# Reading a nanobody interface on a DUF116 protein

Let's begin with an arginine. It sits on a helix of our target, a DUF116 domain-containing protein from unclassified Elusimicrobiota, and offers a binder a long hydrocarbon stem, a positively charged tip and a backbone available for hydrogen bonding. Our binder, a nanobody, meets the surface around it.

Here is the target: MFPCLKKEKYSEKEYNAAVEKMNRAMESRFAAVPFNERLIFVPQCLRNIGKCKATECGSYYICMECGACKVGPLAAKARALGYKGFYILKGGRTVEKLLKELKPKAILGIACYFEGFQGFKEGQKHGVIVQFSPLTKDGCVHTDLDLEETIKVIEKY

And here is the starting nanobody: QVQLVESGGGLVQAGGSLTLSCVASGRTLSLYAMGWFRQAPGKEREFVAAISSNGDSTNYADSVKGRFTISRDDAKNTVYLQMNSLKPEETAVYYCAASPHFSPLDRAEAYHYWGQGTQVTVSS

Backbone model:
Amino acid sequence: MFPCLKKEKYSEKEYNAAVEKMNRAMESRFAAVPFNERLIFVPQCLRNIGKCKATECGSYYICMECGACKVGPLAAKARALGYKGFYILKGGRTVEKLLKELKPKAILGIACYFEGFQGFKEGQKHGVIVQFSPLTKDGCVHTDLDLEETIKVIEKY
Amino acid sequence: QVQLVESGGGLVQAGGSLTLSCVASGRTLSLYAMGWFRQAPGKEREFVAAISSNGDSTNYADSVKGRFTISRDDAKNTVYLQMNSLKPEETAVYYCAASPHFSPLDRAEAYHYWGQGTQVTVSS
């Protein structure tokens, strides 16, 4: 589904404040997790759909680093650092499946603030340390991010 | 598309050693985790060993730990399986496989490209 397109119950400021507070609380714990026990989740709306060469795996895609969008450089950085995995999610239900299958100690979610808030709740249910890095455009159609700031979060150790 | 060709199989006495090779063509292996699986007659294909896409992490079936070593040489687009102290029950067709996942997963479903297999026969 398209969580960023859902009718929101609260303003973005309310989700932003809650997520930022949770990020600060968990930052040290996230940085202490070895890269090979961390997953990164990105939304499919970052993809350049017409040119993307990602491999489809049911409810998610795996980036093949084709260079057609900002997902490629992020995936390349994560792979080089030895992250456990990097997944392009079709929808939020995939998070639970991947957590159960891969059993990471931590996840980094790249998402809108609403999805970030939901990600912290899902991580809490599974005992997984969560960090969030925001998208820079509202909505789940043709979204964007700050590549340098996102890479800084990926590199935290 | 990745095409995978195994070689190095054959007949070996129990306790002996054998090195399997898997050469890829079409695309570079550097983006893929690589695995070895085997299938004995009448049995399901089983996991043997896997190595992550960046080479830093490996995974082995319990039955082969300490005796088998997986490695990769991305410059030669080749993956190896060194098999030492071979046992007769390890007689099987051995398959090389490539996965788009980073991690060396132990399930065949995670692997998208497969070789034709090479026969290994261990005599008692």

Numbering runs sequentially along each chain, without an antibody scheme, and our arginine is target R79. The nanobody's CDR2 meets it through S53 and N54, while CDR1 lies against target M64 and E65. CDR3 covers the neighboring strands and reaches target E101 with a salt bridge from R107.

We compare each mutant with the baseline, meaning the best design so far. All structures and effects here come from computational prediction, and none is measured.

## 1. P100L/S103T

We start with P100L/S103T, both in CDR3, and the pair is predicted to be very harmful. In the baseline, P100 rests against target T55 and I62, and S103 hydrogen bonds to the backbone of target K84. The mutant cannot be placed reliably on the target, and this pair alone cannot tell us which edit is responsible. We keep the starting design.

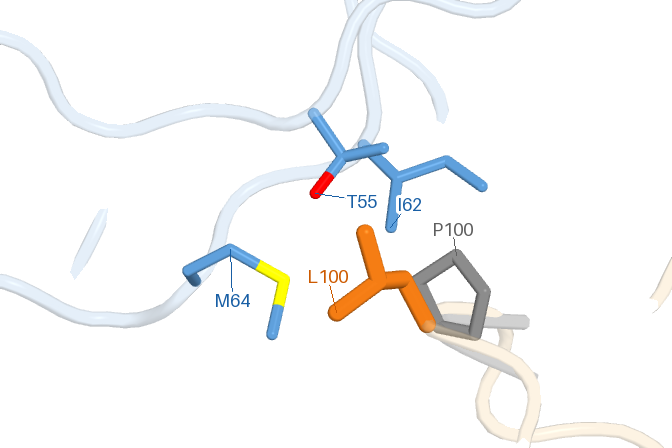
P100L laid onto the earlier pose, with the old side chain gray, the new one orange, and target T55, I62 and M64 blue. Throughout, dashed lines are the polar contacts of just the one model drawn; the description keeps to bonds found in a majority of the models.

## 2. S53A/P100L

S53A/P100L is strongly disfavored by the calculation. S53, in CDR2, lies against target R79, and alanine removes its hydroxyl, while leucine again replaces the proline beside target T55 and I62. No dependable binding mode emerges. Suspicion falls on P100L, the edit shared with mutant 1, and the baseline stands.

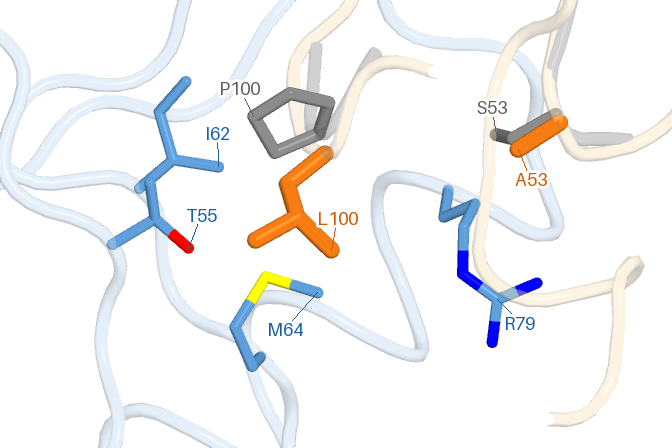
S53A/P100L laid onto the earlier pose, with target T55, I62, M64 and R79.

## 3. Y32D

In CDR1, Y32D is predicted to be severely deleterious. The tyrosine lies against target M64, and with aspartate there the model finds no convincing complex. Methionine pairs well with aromatic rings, so a short, charged side chain is plausibly a poor substitute. Y32 stays.

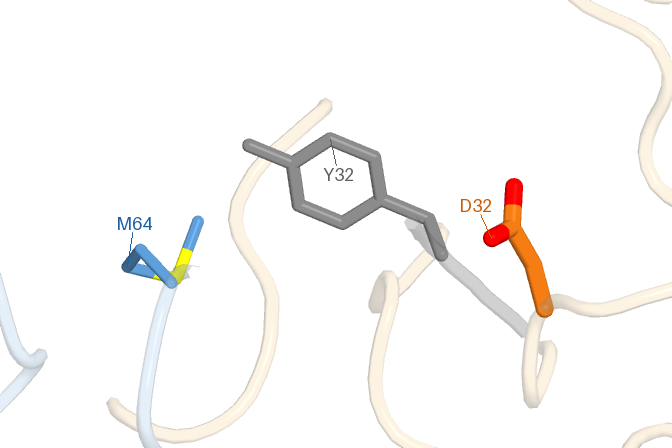
Y32D beside target M64.

## 4. P100E/F102Y

The calculation heavily disfavors P100E/F102Y. In the baseline, F102 of CDR3 nestles between target A78 and R79 and the stretch from Y83 to F86. Tyrosine adds a hydroxyl to that ring, while glutamate puts a charge where proline meets the hydrophobic target I62. The latter is the more drastic chemistry, but the mutant's position is too uncertain to assign blame. We carry neither forward.

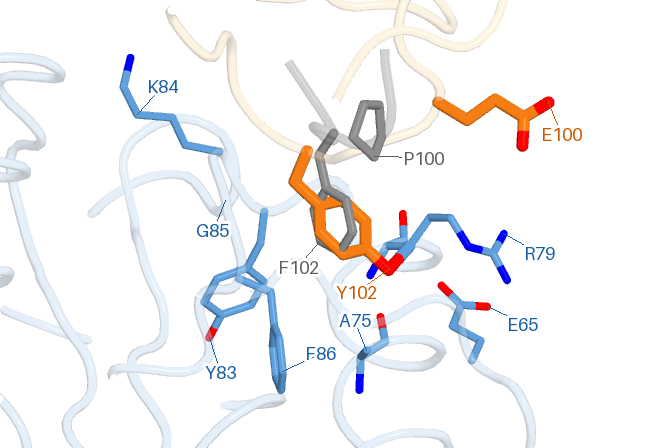
P100E/F102Y with target E65, A75, R79 and Y83 through F86.

## 5. S53Y/P100W

Next comes S53Y/P100W, predicted to be highly harmful. Compact residues, one against target R79 and the other against target T55 and I62, become bulky aromatics, and the nanobody loses its well-defined placement. Crowding at either site could explain that. The baseline is unchanged.

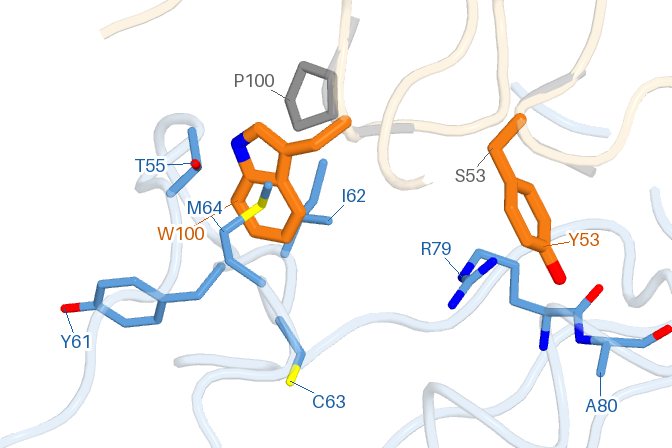
S53Y/P100W laid onto the earlier pose, with target residues including T55, I62, M64 and R79.

## 6. Y32L/L105P

Y32L/L105P is also predicted to be strongly deleterious. Leucine removes the aromatic ring next to target M64. L105, in CDR3, only grazes target L102, but a proline there restricts the backbone and could reshape the loop. With no trustworthy complex to inspect, either explanation remains open, and we drop both edits.

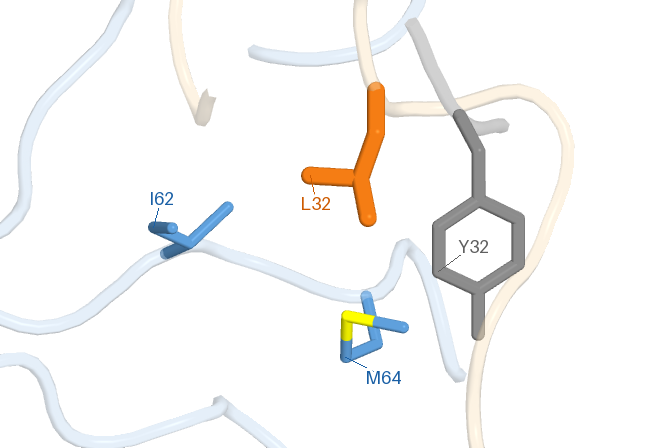
Y32L near target I62 and M64.

## 7. P100L

Now we see P100L alone, and it is sharply disfavored by the calculation. Leucine could in principle supply hydrophobic contact with target T55 and I62, yet the model no longer settles on an interface. I infer that proline's compact ring, or its restraint on the CDR3 backbone, matters here. That would fit the glutamate and tryptophan mutants too. P100L is enough to account for mutants 1 and 2, and we retain proline.

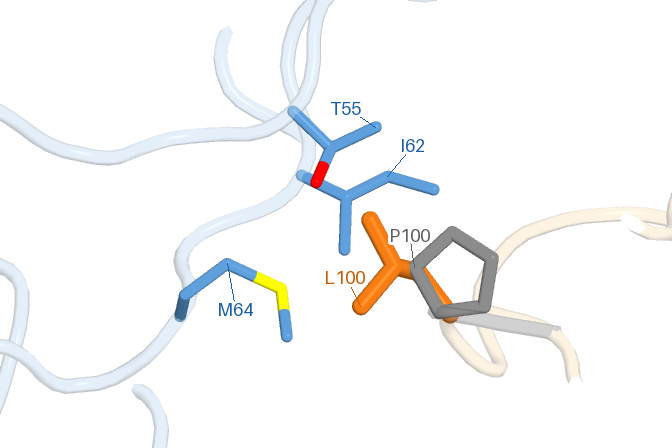
P100L laid onto the earlier pose, beside target T55, I62 and M64.

## 8. L31D

Back in CDR1, L31D is predicted to be very harmful. Leucine leans on target M64 and E65, whereas the aspartate mutant has no reliable docking position. A likely reason is that it gives up hydrophobic surface and brings a negative charge toward E65. We keep L31.

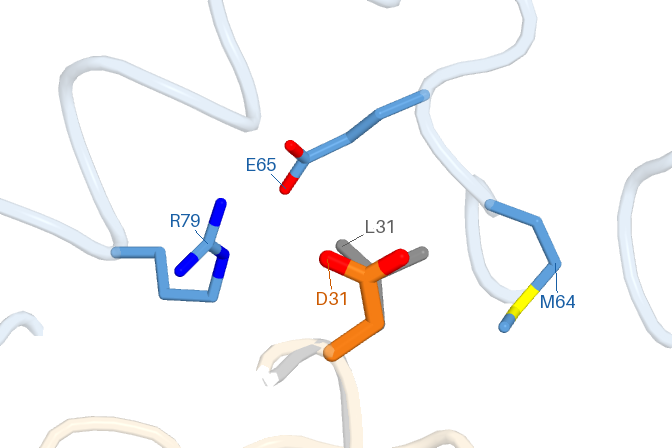
L31D laid onto the earlier pose, with target M64, E65 and R79.

## 9. S103T

S103T on its own is predicted to be beneficial. Serine's hydrogen bond to the backbone of target K84 disappears, and threonine only brushes that residue, so the contacts do not explain the gain. Notice that P100L masks this useful edit in mutant 1. S103T enters the baseline.

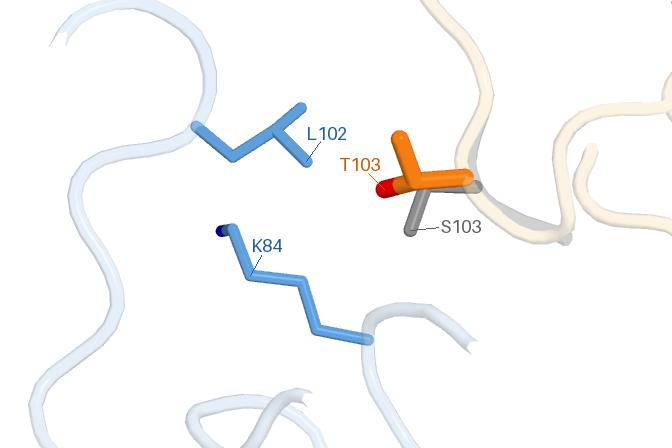
S103T with target K84 and L102.

## 10. T103V/A110L

The calculation favors T103V/A110L, both in CDR3. Valine swaps threonine's hydroxyl for a methyl and settles against target N36 and K84. A110 has no consistent partner, but leucine reaches target E101 and L102. Added nonpolar contact plausibly helps, although we cannot divide the credit.

The rest of the interface adjusts too. The backbone of binder S30 now hydrogen bonds to target R79, binder N54 bonds to the backbone of target A80, and binder H101 meets target L102. In exchange, binder Y32, P100 and H101 ease away from target M64, T55 and Y60, respectively. We carry both edits forward.

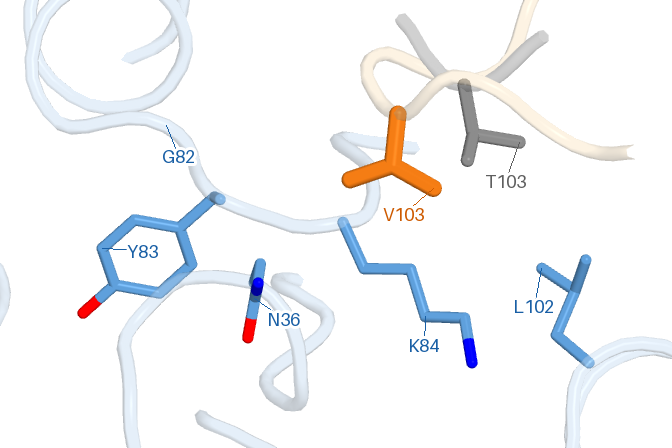
T103V among target N36, G82, Y83, K84 and L102.

## 11. S30A

S30A, in CDR1, is predicted to be neutral. The backbone hydrogen bond to target R79 gives way to a glancing contact, which suggests that this bond contributes little by itself. Without a gain, the baseline keeps serine.

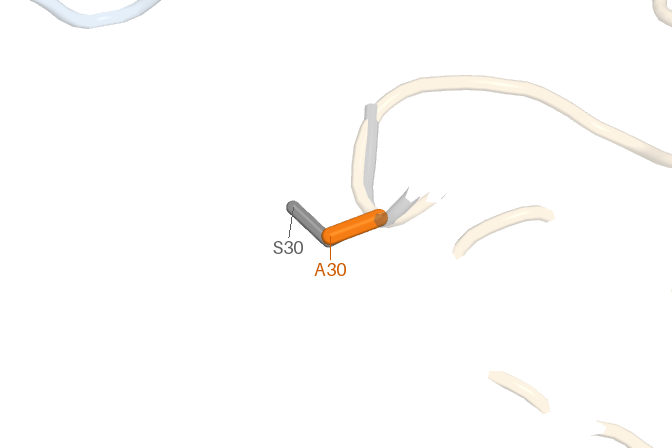
S30A, with no target residue close enough to be drawn.

## 12. Y32F/F102Y

Y32F/F102Y is predicted to be harmless, though no improvement. Y32 by now only skims target T55 and M64, and phenylalanine makes firmer contact with M64. Y102 keeps most of the old ring's neighbors and the backbone-to-backbone hydrogen bond with target K84, but no longer nestles against that residue. Keeping both rings seems to preserve the fit. The baseline does not change.

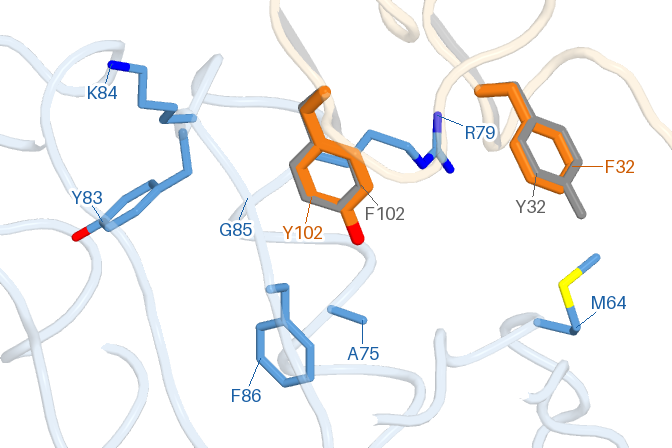
Y32F/F102Y with target M64, A75, R79 and Y83 through F86.

## 13. L110W

L110W is disfavored by the calculation. Tryptophan touches the same target residues as leucine, E101 and L102, so look farther away. Binder S30 and L31 lose their hold on target R79, and N54 loses its bond to target A80, while the older contacts with target M64, T55 and Y60 return. The larger ring may nudge the nanobody back toward its earlier seating. Leucine stays.

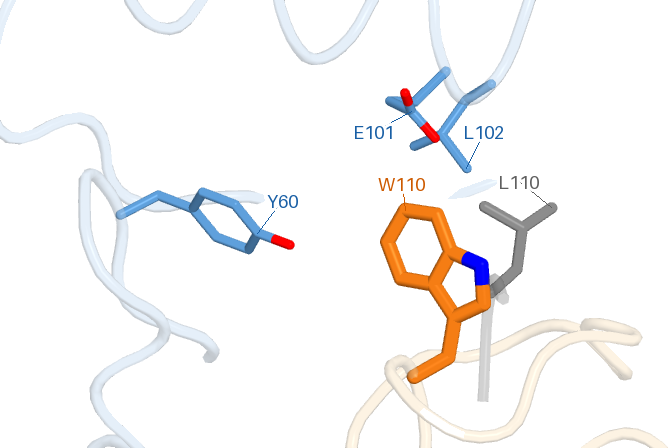
L110W beside target Y60, E101 and L102.

## 14. F102R/V103I

F102R/V103I is predicted to be severely deleterious. Arginine replaces the ring lodged between target R79 and F86 with a flexible cation, and isoleucine adds bulk where valine meets target N36 and K84. No credible complex remains. I suspect the lost ring and the charge near target R79 and K84, but neither edit is tested alone. We discard both.

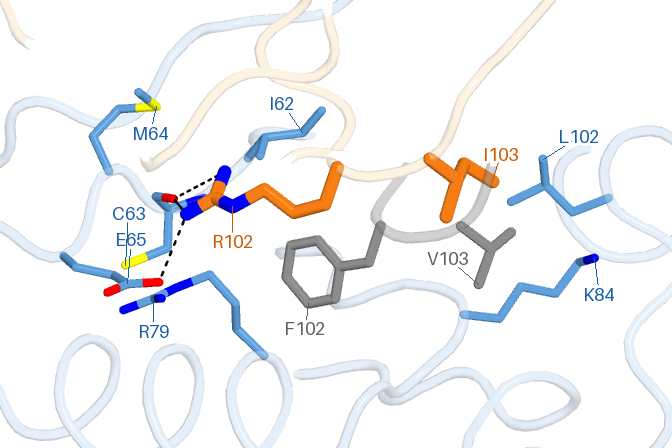
F102R/V103I with target I62 through E65, R79, K84 and L102.

## 15. S53R/F102Y

The calculation strongly disfavors S53R/F102Y. Like serine, R53 touches target R79, but now positive charges sit close together. The nanobody shifts: S30 and N54 lose their hydrogen bonds to R79, L31 leaves target E65, and Y102 loses target A78, Y83 and the backbone bond with K84. Binder H101 does gain contact with target I62. Since F102Y is tolerated in mutant 12, repulsion from R53 is the likelier cause. The baseline holds.

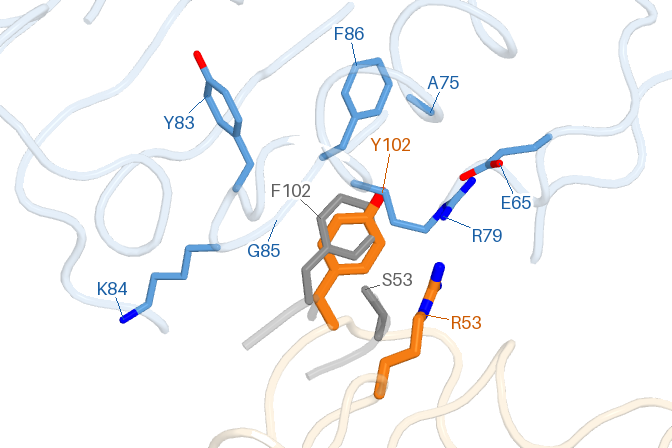
S53R/F102Y with target E65, A75, R79 and Y83 through F86.

## 16. L31R

For L31R, the predicted effect is neutral. Leucine touches target M64, E65 and R79, while arginine keeps only M64, which binder Y32 also regains. Compare the aspartate in mutant 8, albeit on an earlier baseline: arginine's long stem may stand in for leucine, and its charge would not repel E65. We stay with leucine.

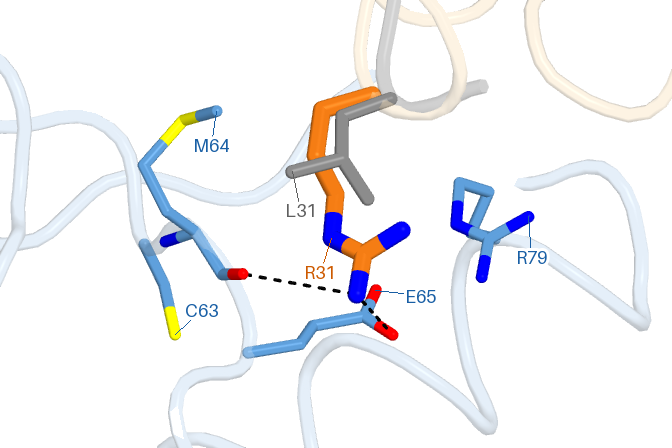
L31R near target C63, M64, E65 and R79.

## 17. S53A/F102Y

S53A/F102Y is predicted to be helpful. Alanine lies against target R79 just as serine does. Y102 retains the old ring's contacts with target A78, R79 and Y83 through F86, along with the backbone bond to K84. The unchanged contacts do not explain the gain, though a small nonpolar residue may suit the arginine's stem. Neither edit is isolated, so the credit goes to the pair, and both join the baseline.

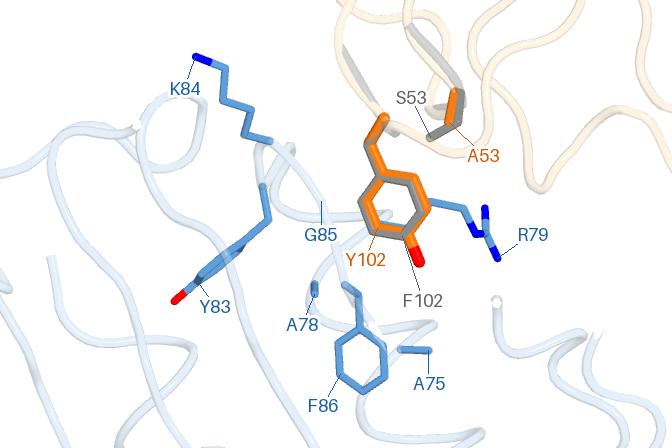
S53A/F102Y with target A75, A78, R79 and Y83 through F86.

## What this target wants from a binder

Mutant 17 is our best design overall. It carries S53A/F102Y/S103V/A110L relative to the start, is strongly favored over that start by the calculation, and has a confidently predicted interface.

Here is its sequence: QVQLVESGGGLVQAGGSLTLSCVASGRTLSLYAMGWFRQAPGKEREFVAAISANGDSTNYADSVKGRFTISRDDAKNTVYLQMNSLKPEETAVYYCAASPHYVPLDRAELYHYWGQGTQVTVSS

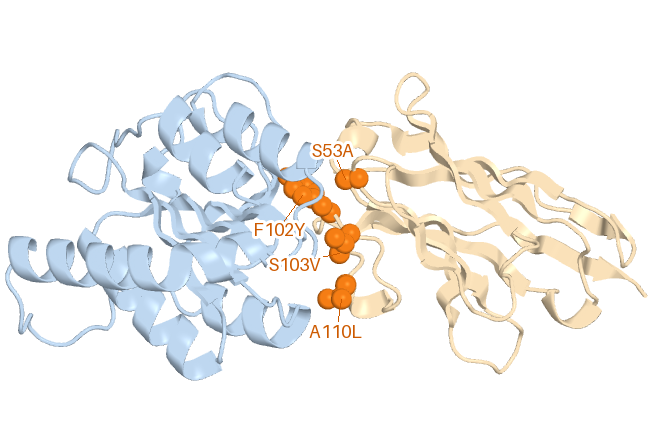
The whole final complex, with the target pale blue, the binder pale orange, and side chains that differ from the start as orange spheres.

The predictions favor an interface built around CDR3. Binder P100 sits against target I62, and every mutant replacing it fares far worse. H101, never edited, hydrogen bonds to target Y87. Position 102 suits an aromatic ring between target R79 and the Y83 to F86 stretch, with its backbone bonded to K84. Valine at 103 and leucine at 110 are favored together, the first meeting target N36 and K84, the second E101 and L102. Tryptophan at 110 appears too large.

In CDR1, the predictions accept leucine or arginine at 31 and an aromatic at 32 near target M64, and they disfavor aspartate at either position. And so we return to target R79. The favored design approaches its backbone with binder N54 and sets a small residue beside it at 53, keeping bulk and positive charge away from that position.